Biochemist: How does a small binder grip a β-sheet, whose exposed hydrophobic side chains need covering and whose edge needs hydrogen-bond partners? Our target is a heavy metal-binding domain-containing protein from Actinomadura, possibly just one domain of it.

Target sequence: MIPIYTTDTVPTATGPVAVLHAWPVWVNASDNISRGLDALAQSAARGGAHAIVGMRISSFAGDGLGIMHSFVGTAVVLNTSAST

Starting 65-residue minibinder: SDELLKKLFSNVEVTSPEEFMKNIDEIIKLMREARKKGKLKVEEKKIEEFRRGAERVMRRLKRLN

The two are predicted to dock like this:
Amino acid sequence: MIPIYTTDTVPTATGPVAVLHAWPVWVNASDNISRGLDALAQSAARGGAHAIVGMRISSFAGDGLGIMHSFVGTAVVLNTSAST
Amino acid sequence: SDELLKKLFSNVEVTSPEEFMKNIDEIIKLMREARKKGKLKVEEKKIEEFRRGAERVMRRLKRLN
Repeated sequence: MIPIYTTDTVPTATGPVAVLHAWPVWVNASDNISRGLDALAQSAARGGAHAIVGMRISSFAGDGLGIMHSFVGTAVVLNTSAST
Repeated sequence: SDELLKKLFSNVEVTSPEEFMKNIDEIIKLMREARKKGKLKVEEKKIEEFRRGAERVMRRLKRLN
């Protein structure tokens, strides 16, 4: 699973890494936060993302309903080939 | 009501920032409709907070791209 951060940038020991591409990722999951996180990461990874930043979870409950969790974040492709 | 809940719990494949906000606005409409019908017990403030979270993603995207 690619890393998911709630912070706006990817924390790295080597300093800031440029973002080449970014796009929104969003999934809804009705009963399992871990499944929702995995689905979010898989969606971003399918697009070639190295990480998700700014991830937030919203949870909604209904009368007689299960809980819906909504996962929103920013998928990012990092410029790891610019090591020169 | 079951159709509303089905749409609320369905995954949405997002391919662009434009489609992302359209899909967020559609879900918000469905949340408000379900709330009116008593199927979703959520305060309007929570729905607005959800929308603000999506808007934050959009502002972030403009800075990164």

Structural biologist: The binder brings three helices and a short strand to that surface. All structures and binding outcomes here are computed predictions, not measurements. Each variant is built on and compared with the baseline, the best design so far.

Biochemist: What do the binder substitutions F9Y and K39E do?

Structural biologist: They bring a large predicted loss, with no reliable binding pose. F9, in helix 1, rests on target M68, while loop residue K39 grazes target G62 and D63. A hydroxyl may suit the methionine poorly, or the new acid may repel the aspartate.

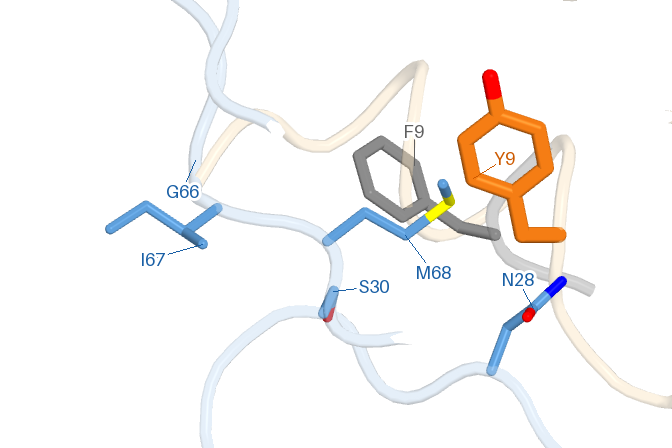
F9Y overlaid on the earlier pose near target N28, S30 and M68, with the old side chain gray, the new one orange and target residues blue. Here and below, any dashes link polar atoms that lie close in one sampled model; the description keeps to bonds found in a majority of the models.

Biochemist: And F9L, F20N and L64F?

Structural biologist: That variant ranks far lower and cannot be placed confidently. F20, in helix 2, covers target P24, W26 and V72, and L64, in helix 3, meets target V19 and A22. Polar asparagine probably serves the F20 patch badly, though any of the substitutions could contribute.

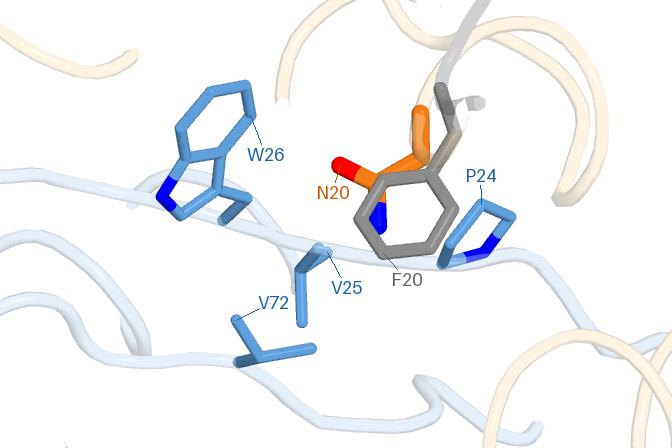
F20N overlaid on the earlier pose beside target P24, W26 and V72.

Biochemist: What about E13Q with L40I?

Structural biologist: The pair is predicted to be very damaging, leaving the pose uncertain. Glutamine removes the charge that strand residue E13 uses for a salt bridge to target R46. Loop residue L40 only skims target F60 to G62, but isoleucine could alter the loop's shape.

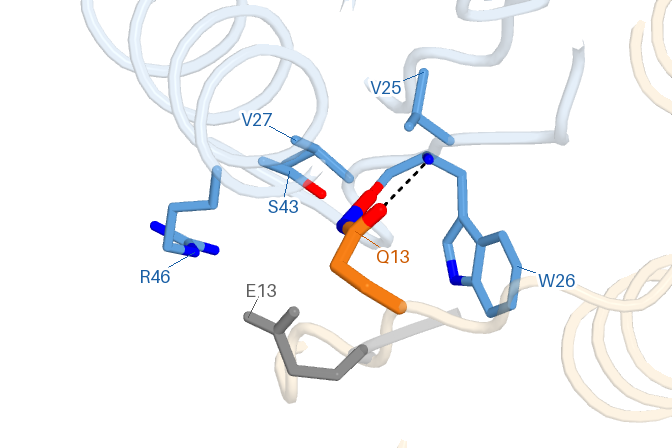
E13Q with target V27, S43 and R46.

Biochemist: How do V14G, N23S and G53N fare?

Structural biologist: The modelled interaction gets stronger, and this becomes the baseline. G14 largely gives up valine's contact with target P24 and W26, S23 stays against that tryptophan, and N53 in helix 3 newly reaches target R56. Binder V12, I24 and I27 stop packing against target W26, but V12 gains a backbone hydrogen bond to it. Less bulk may let the strand settle differently.

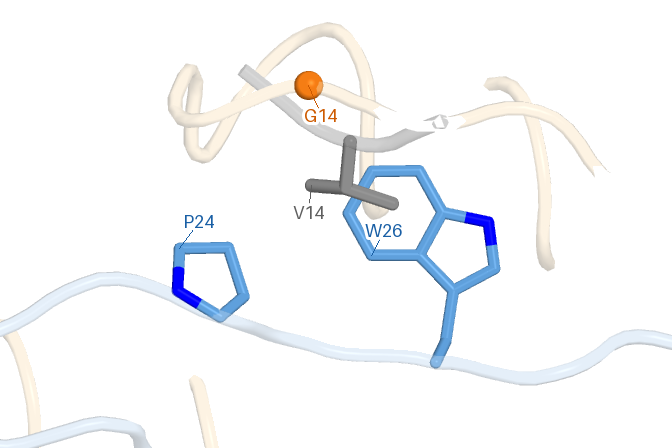
V14G beside target P24 and W26.

Biochemist: What follows from E13W and N53Y?

Structural biologist: A large predicted loss, without a dependable pose. Aromatic rings replace both the salt-bridge partner of target R46 and the asparagine against target R56. Either ring may be too bulky.

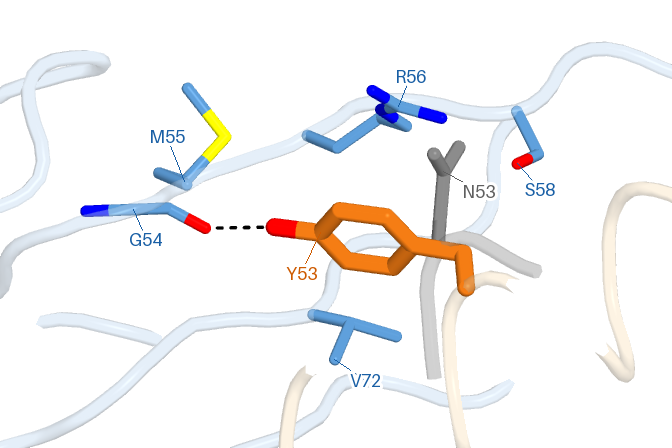
N53Y near target R56, S58 and V72.

Biochemist: And L5M, E13L and G14M?

Structural biologist: The variant ranks lower. M5 keeps the contact with target L65, L13 trades the salt bridge for target S43, and M14 lies against target W26. Binder N11 and V12 lose their hydrogen bonds to target N28 and W26, so the strand may sit less well despite new contacts elsewhere.

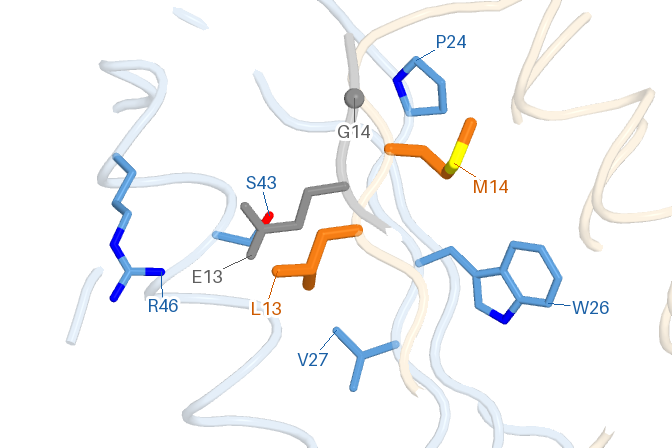
E13L and G14M with target W26, S43 and R46.

Biochemist: What about E13V with I27H?

Structural biologist: These are predicted to be advantageous, and both carry forward. V13 exchanges the salt bridge for contact with target V27, so that charge pair is dispensable here. H27, in helix 2, touches target N28 as isoleucine does, but adds a hydrogen bond to its backbone. Binder V12 switches from target W26 to backbone pairing with N28, while binder N11 loses its bond there. Valine's preference for strands may help.

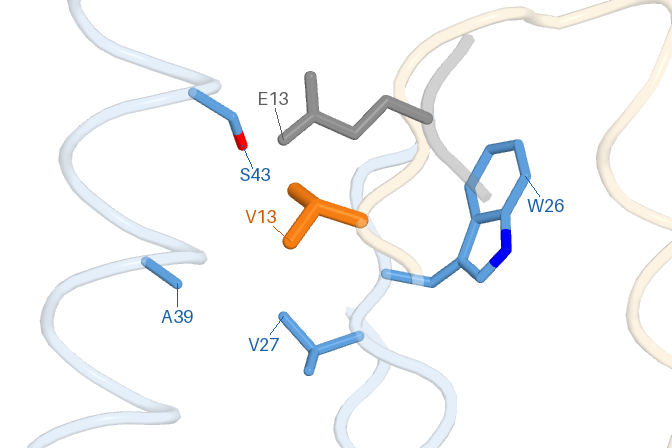
E13V near target V27, A39 and S43, with the old binder overlaid on the new pose.

Biochemist: How about G38P and K39Q?

Structural biologist: They rank far lower, with no trustworthy pose. Both sit in a loop beside target D63, whose backbone hydrogen-bonds to that of K39. Proline may distort the loop, and glutamine removes a positive charge near an acid.

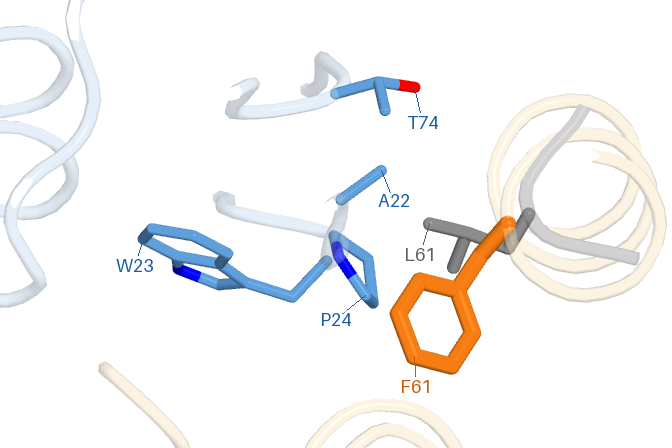
L61F near target A22, W23 and P24.

Biochemist: And F20N with L61F, on that same baseline?

Structural biologist: The modelled interaction gets much weaker, and the binder has no convincing placement. L61, in helix 3, fits against target A22, W23 and P24, where a ring may be awkward. F20N again removes hydrophobic cover from target P24, W26 and V72.

Biochemist: Where do G38P and K39Q sit relative to that pair?

Structural biologist: They lie in the loop joining helices 2 and 3, facing a target loop, whereas F20 and L61 face the sheet. Neither pair carries forward.

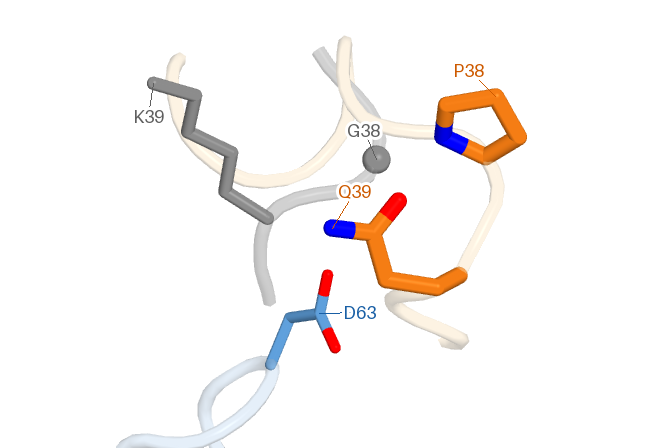
K39Q and G38P overlaid on the earlier pose beside target D63.

Biochemist: What do L5E, F50L and N65M do?

Structural biologist: They are predicted to be tolerated, and the baseline stays. E5 still meets target L65, and L50 in helix 3 retains phenylalanine's contacts with target S58, F60 and S70, suggesting that a ring is optional. M65 loses a hydrogen bond to the target A22 backbone, while binder S23 gains one to target N28.

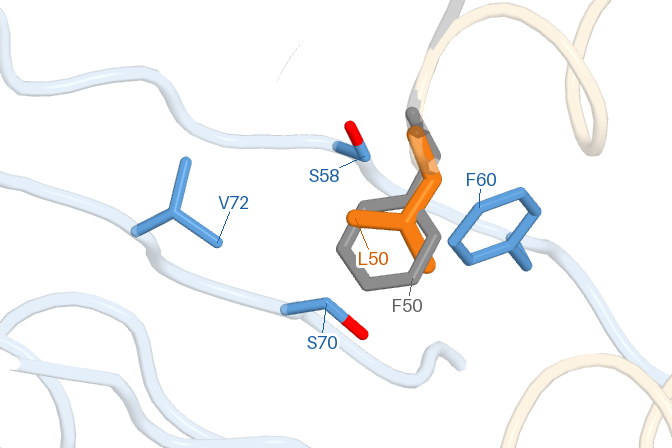
F50L with target S58, F60 and S70.

Biochemist: And R60W with L61F?

Structural biologist: The modelled interaction weakens. W60, in helix 3, still touches target T74 but lacks arginine's hydrogen bond to it and its salt bridge to target D8. F61 keeps target W23 and P24 but loses A22. Extra aromatic surface apparently does not compensate.

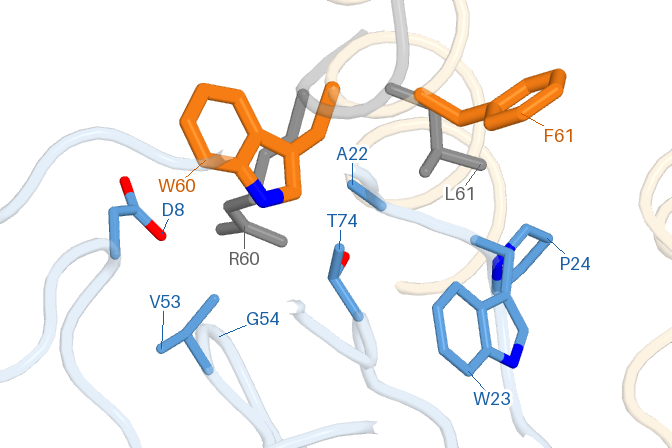
R60W and L61F near target D8, A22, W23, P24 and T74.

Biochemist: What happens with M31G and V57A?

Structural biologist: There is a large predicted loss, and the pose becomes uncertain. M31 in helix 2 covers target F60, and V57 in helix 3 sits against target P24, V72 and G73. Both substitutions remove hydrophobic bulk, and glycine may also loosen the helix.

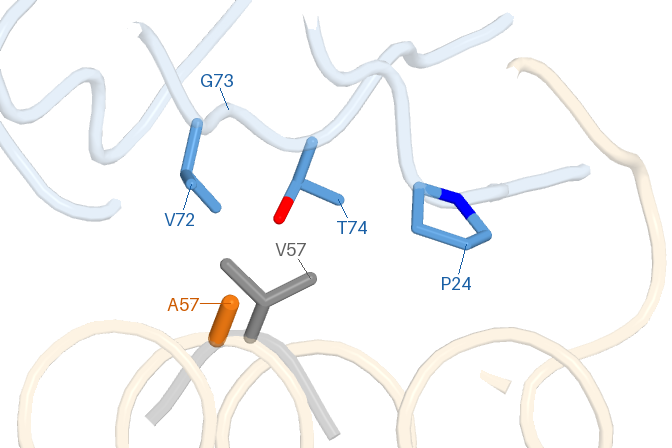
V57A beside target P24, V72 and G73.

Biochemist: And V57L with L64V?

Structural biologist: This ranks far lower, although both positions keep their partners. Binder R60 loses contact with target T74, and binder V12 loses a hydrogen bond to target N28. Leucine may nudge helix 3 outward, but the contacts do not fully explain so large a drop.

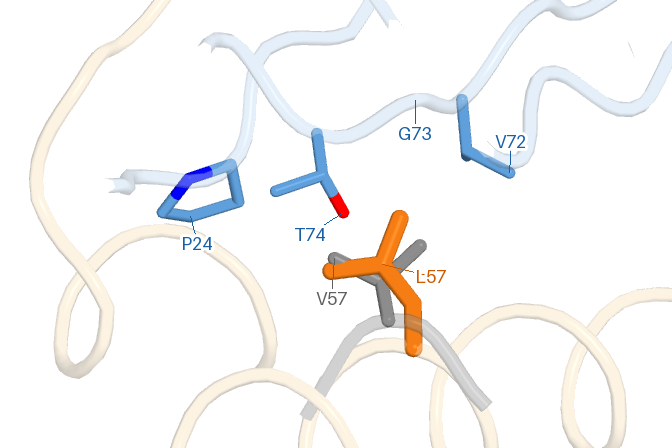
V57L with target P24, V72, G73 and T74.

Biochemist: How do P17F and A54W fare?

Structural biologist: They are predicted to be strongly damaging. F17, in helix 2, retains little of proline's contact with target P24. W54, in helix 3, presses on target W26 and V72, where alanine only grazes V72. Binder V13 and T15 lose target V27 and S43, and binder H27 loses its hydrogen bond, suggesting that the bulk displaces neighbours.

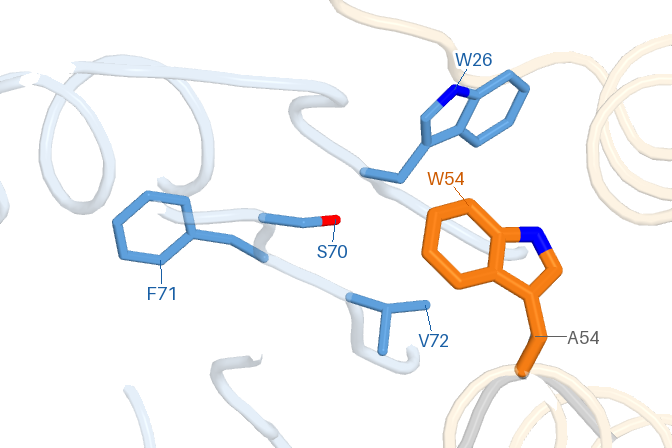
A54W near target W26, S70 and V72.

Biochemist: What about F9I, T15V and S16T?

Structural biologist: The result is a predicted loss. I9 keeps target M68 but swaps L65 for S30. In the loop after the strand, V15 loses threonine's contacts with target V25 and S43, while T16 stays peripheral. Backbone pairing between binder V12 and target N28 also disappears, which may matter more than the added packing on target W26.

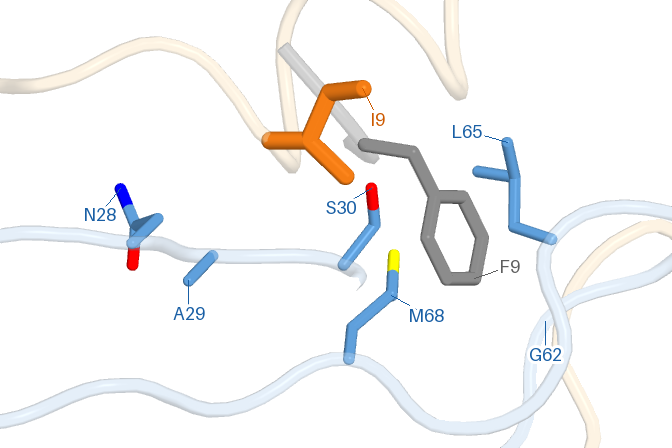
F9I with target S30, L65 and M68.

Biochemist: And I47V, F50L and R60L?

Structural biologist: The ranking is essentially unchanged, so the baseline stands. V47 brushes target F60, and L50 keeps target S58 and F60 but loses S70. L60 touches target D8 and T74 without arginine's polar bonds. New hydrogen bonds from binder S23 and N53 to target N28 and S58 may compensate.

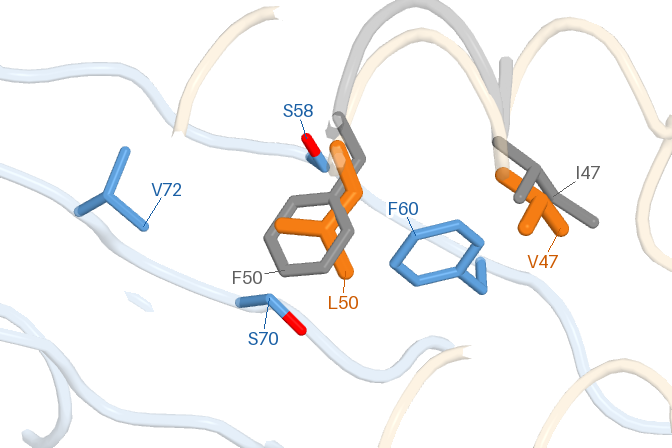
F50L and I47V near target S58, F60 and S70.

Biochemist: What do V12D and S16D give?

Structural biologist: A predicted gain, and a new baseline. D12 keeps the backbone pairing with target N28 but loses valine's other contacts there, and D16, like serine, hardly reaches target P24 and W26. Binder H27 loses its hydrogen bond too, so the contacts do not explain the improvement.

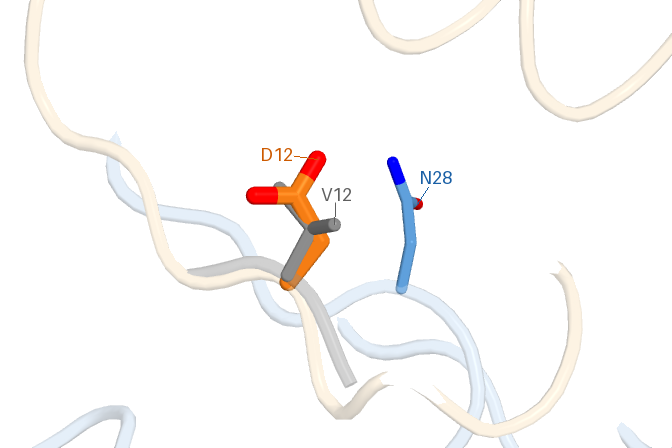
V12D beside target N28.

Biochemist: How about F20V with L40V?

Structural biologist: The modelled interaction becomes far weaker. V20 reaches target P24 but no longer W26 or V72, while V40 settles against target G62. Binder G14 loses a backbone hydrogen bond to target W26, and binder V13 and T15 lose packing. The F20 ring may help hold the strand in position.

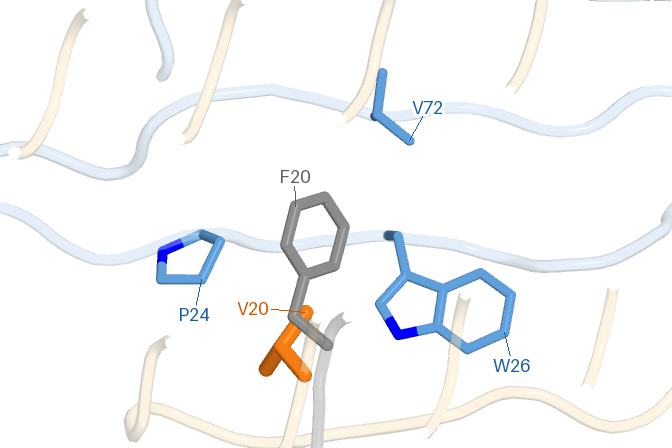
F20V with target P24, W26 and V72.

Biochemist: And E19Y with I24L?

Structural biologist: That helix 2 pair ranks far lower. Y19 rests on target W26, which glutamate only skims, and L24 loses isoleucine's faint contacts with target N28 and V72. These small changes leave the drop unexplained.

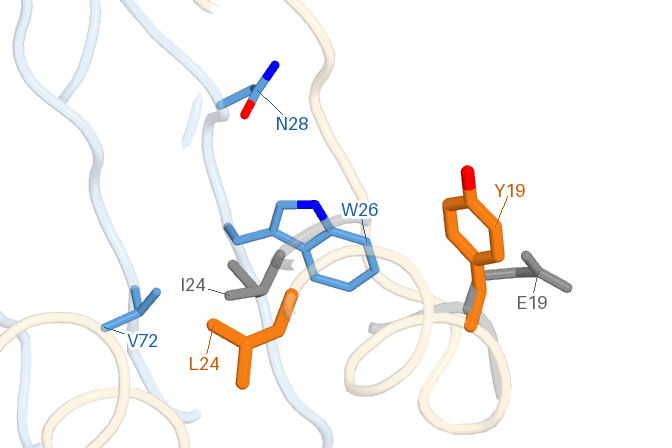
I24L and E19Y near target W26, N28 and V72.

Biochemist: Which design is best overall?

Structural biologist: The one carrying V12D, E13V, V14G, S16D, N23S, I27H and G53N. It ranks far higher than the start and has a confidently predicted interface.

Its sequence: SDELLKKLFSNDVGTDPEEFMKSIDEHIKLMREARKKGKLKVEEKKIEEFRRNAERVMRRLKRLN

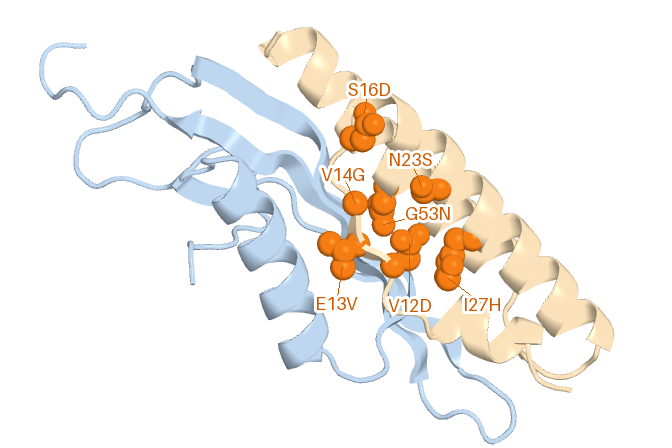
The final complex, with the target pale blue, the binder pale orange and side chains that differ from the start as orange spheres.

Biochemist: So what does this target want from a binder?

Structural biologist: The predictions favor backbone pairing beside closely fitted hydrophobic packing, although grouped substitutions make individual preferences inferences. Binder N11, D12 and G14 pair with the backbone of target A29, N28 and W26, with compact V13 and T15 packing alongside.

On the sheet, they favor a large hydrophobe like F20 over target P24, W26 and V72, with valine at binder position 57 and leucines at 61 and 64. Binder F9 and M31 cover the patch formed by target F60, L65 and M68. Binder position 50 accepts phenylalanine or leucine, and 60 accepts arginine or leucine.

They disfavor variants that shrink binder F20 or M31, resize V57, put aromatic rings at 13, 17, 53, 54 or 61, or alter the loop at 38 to 40.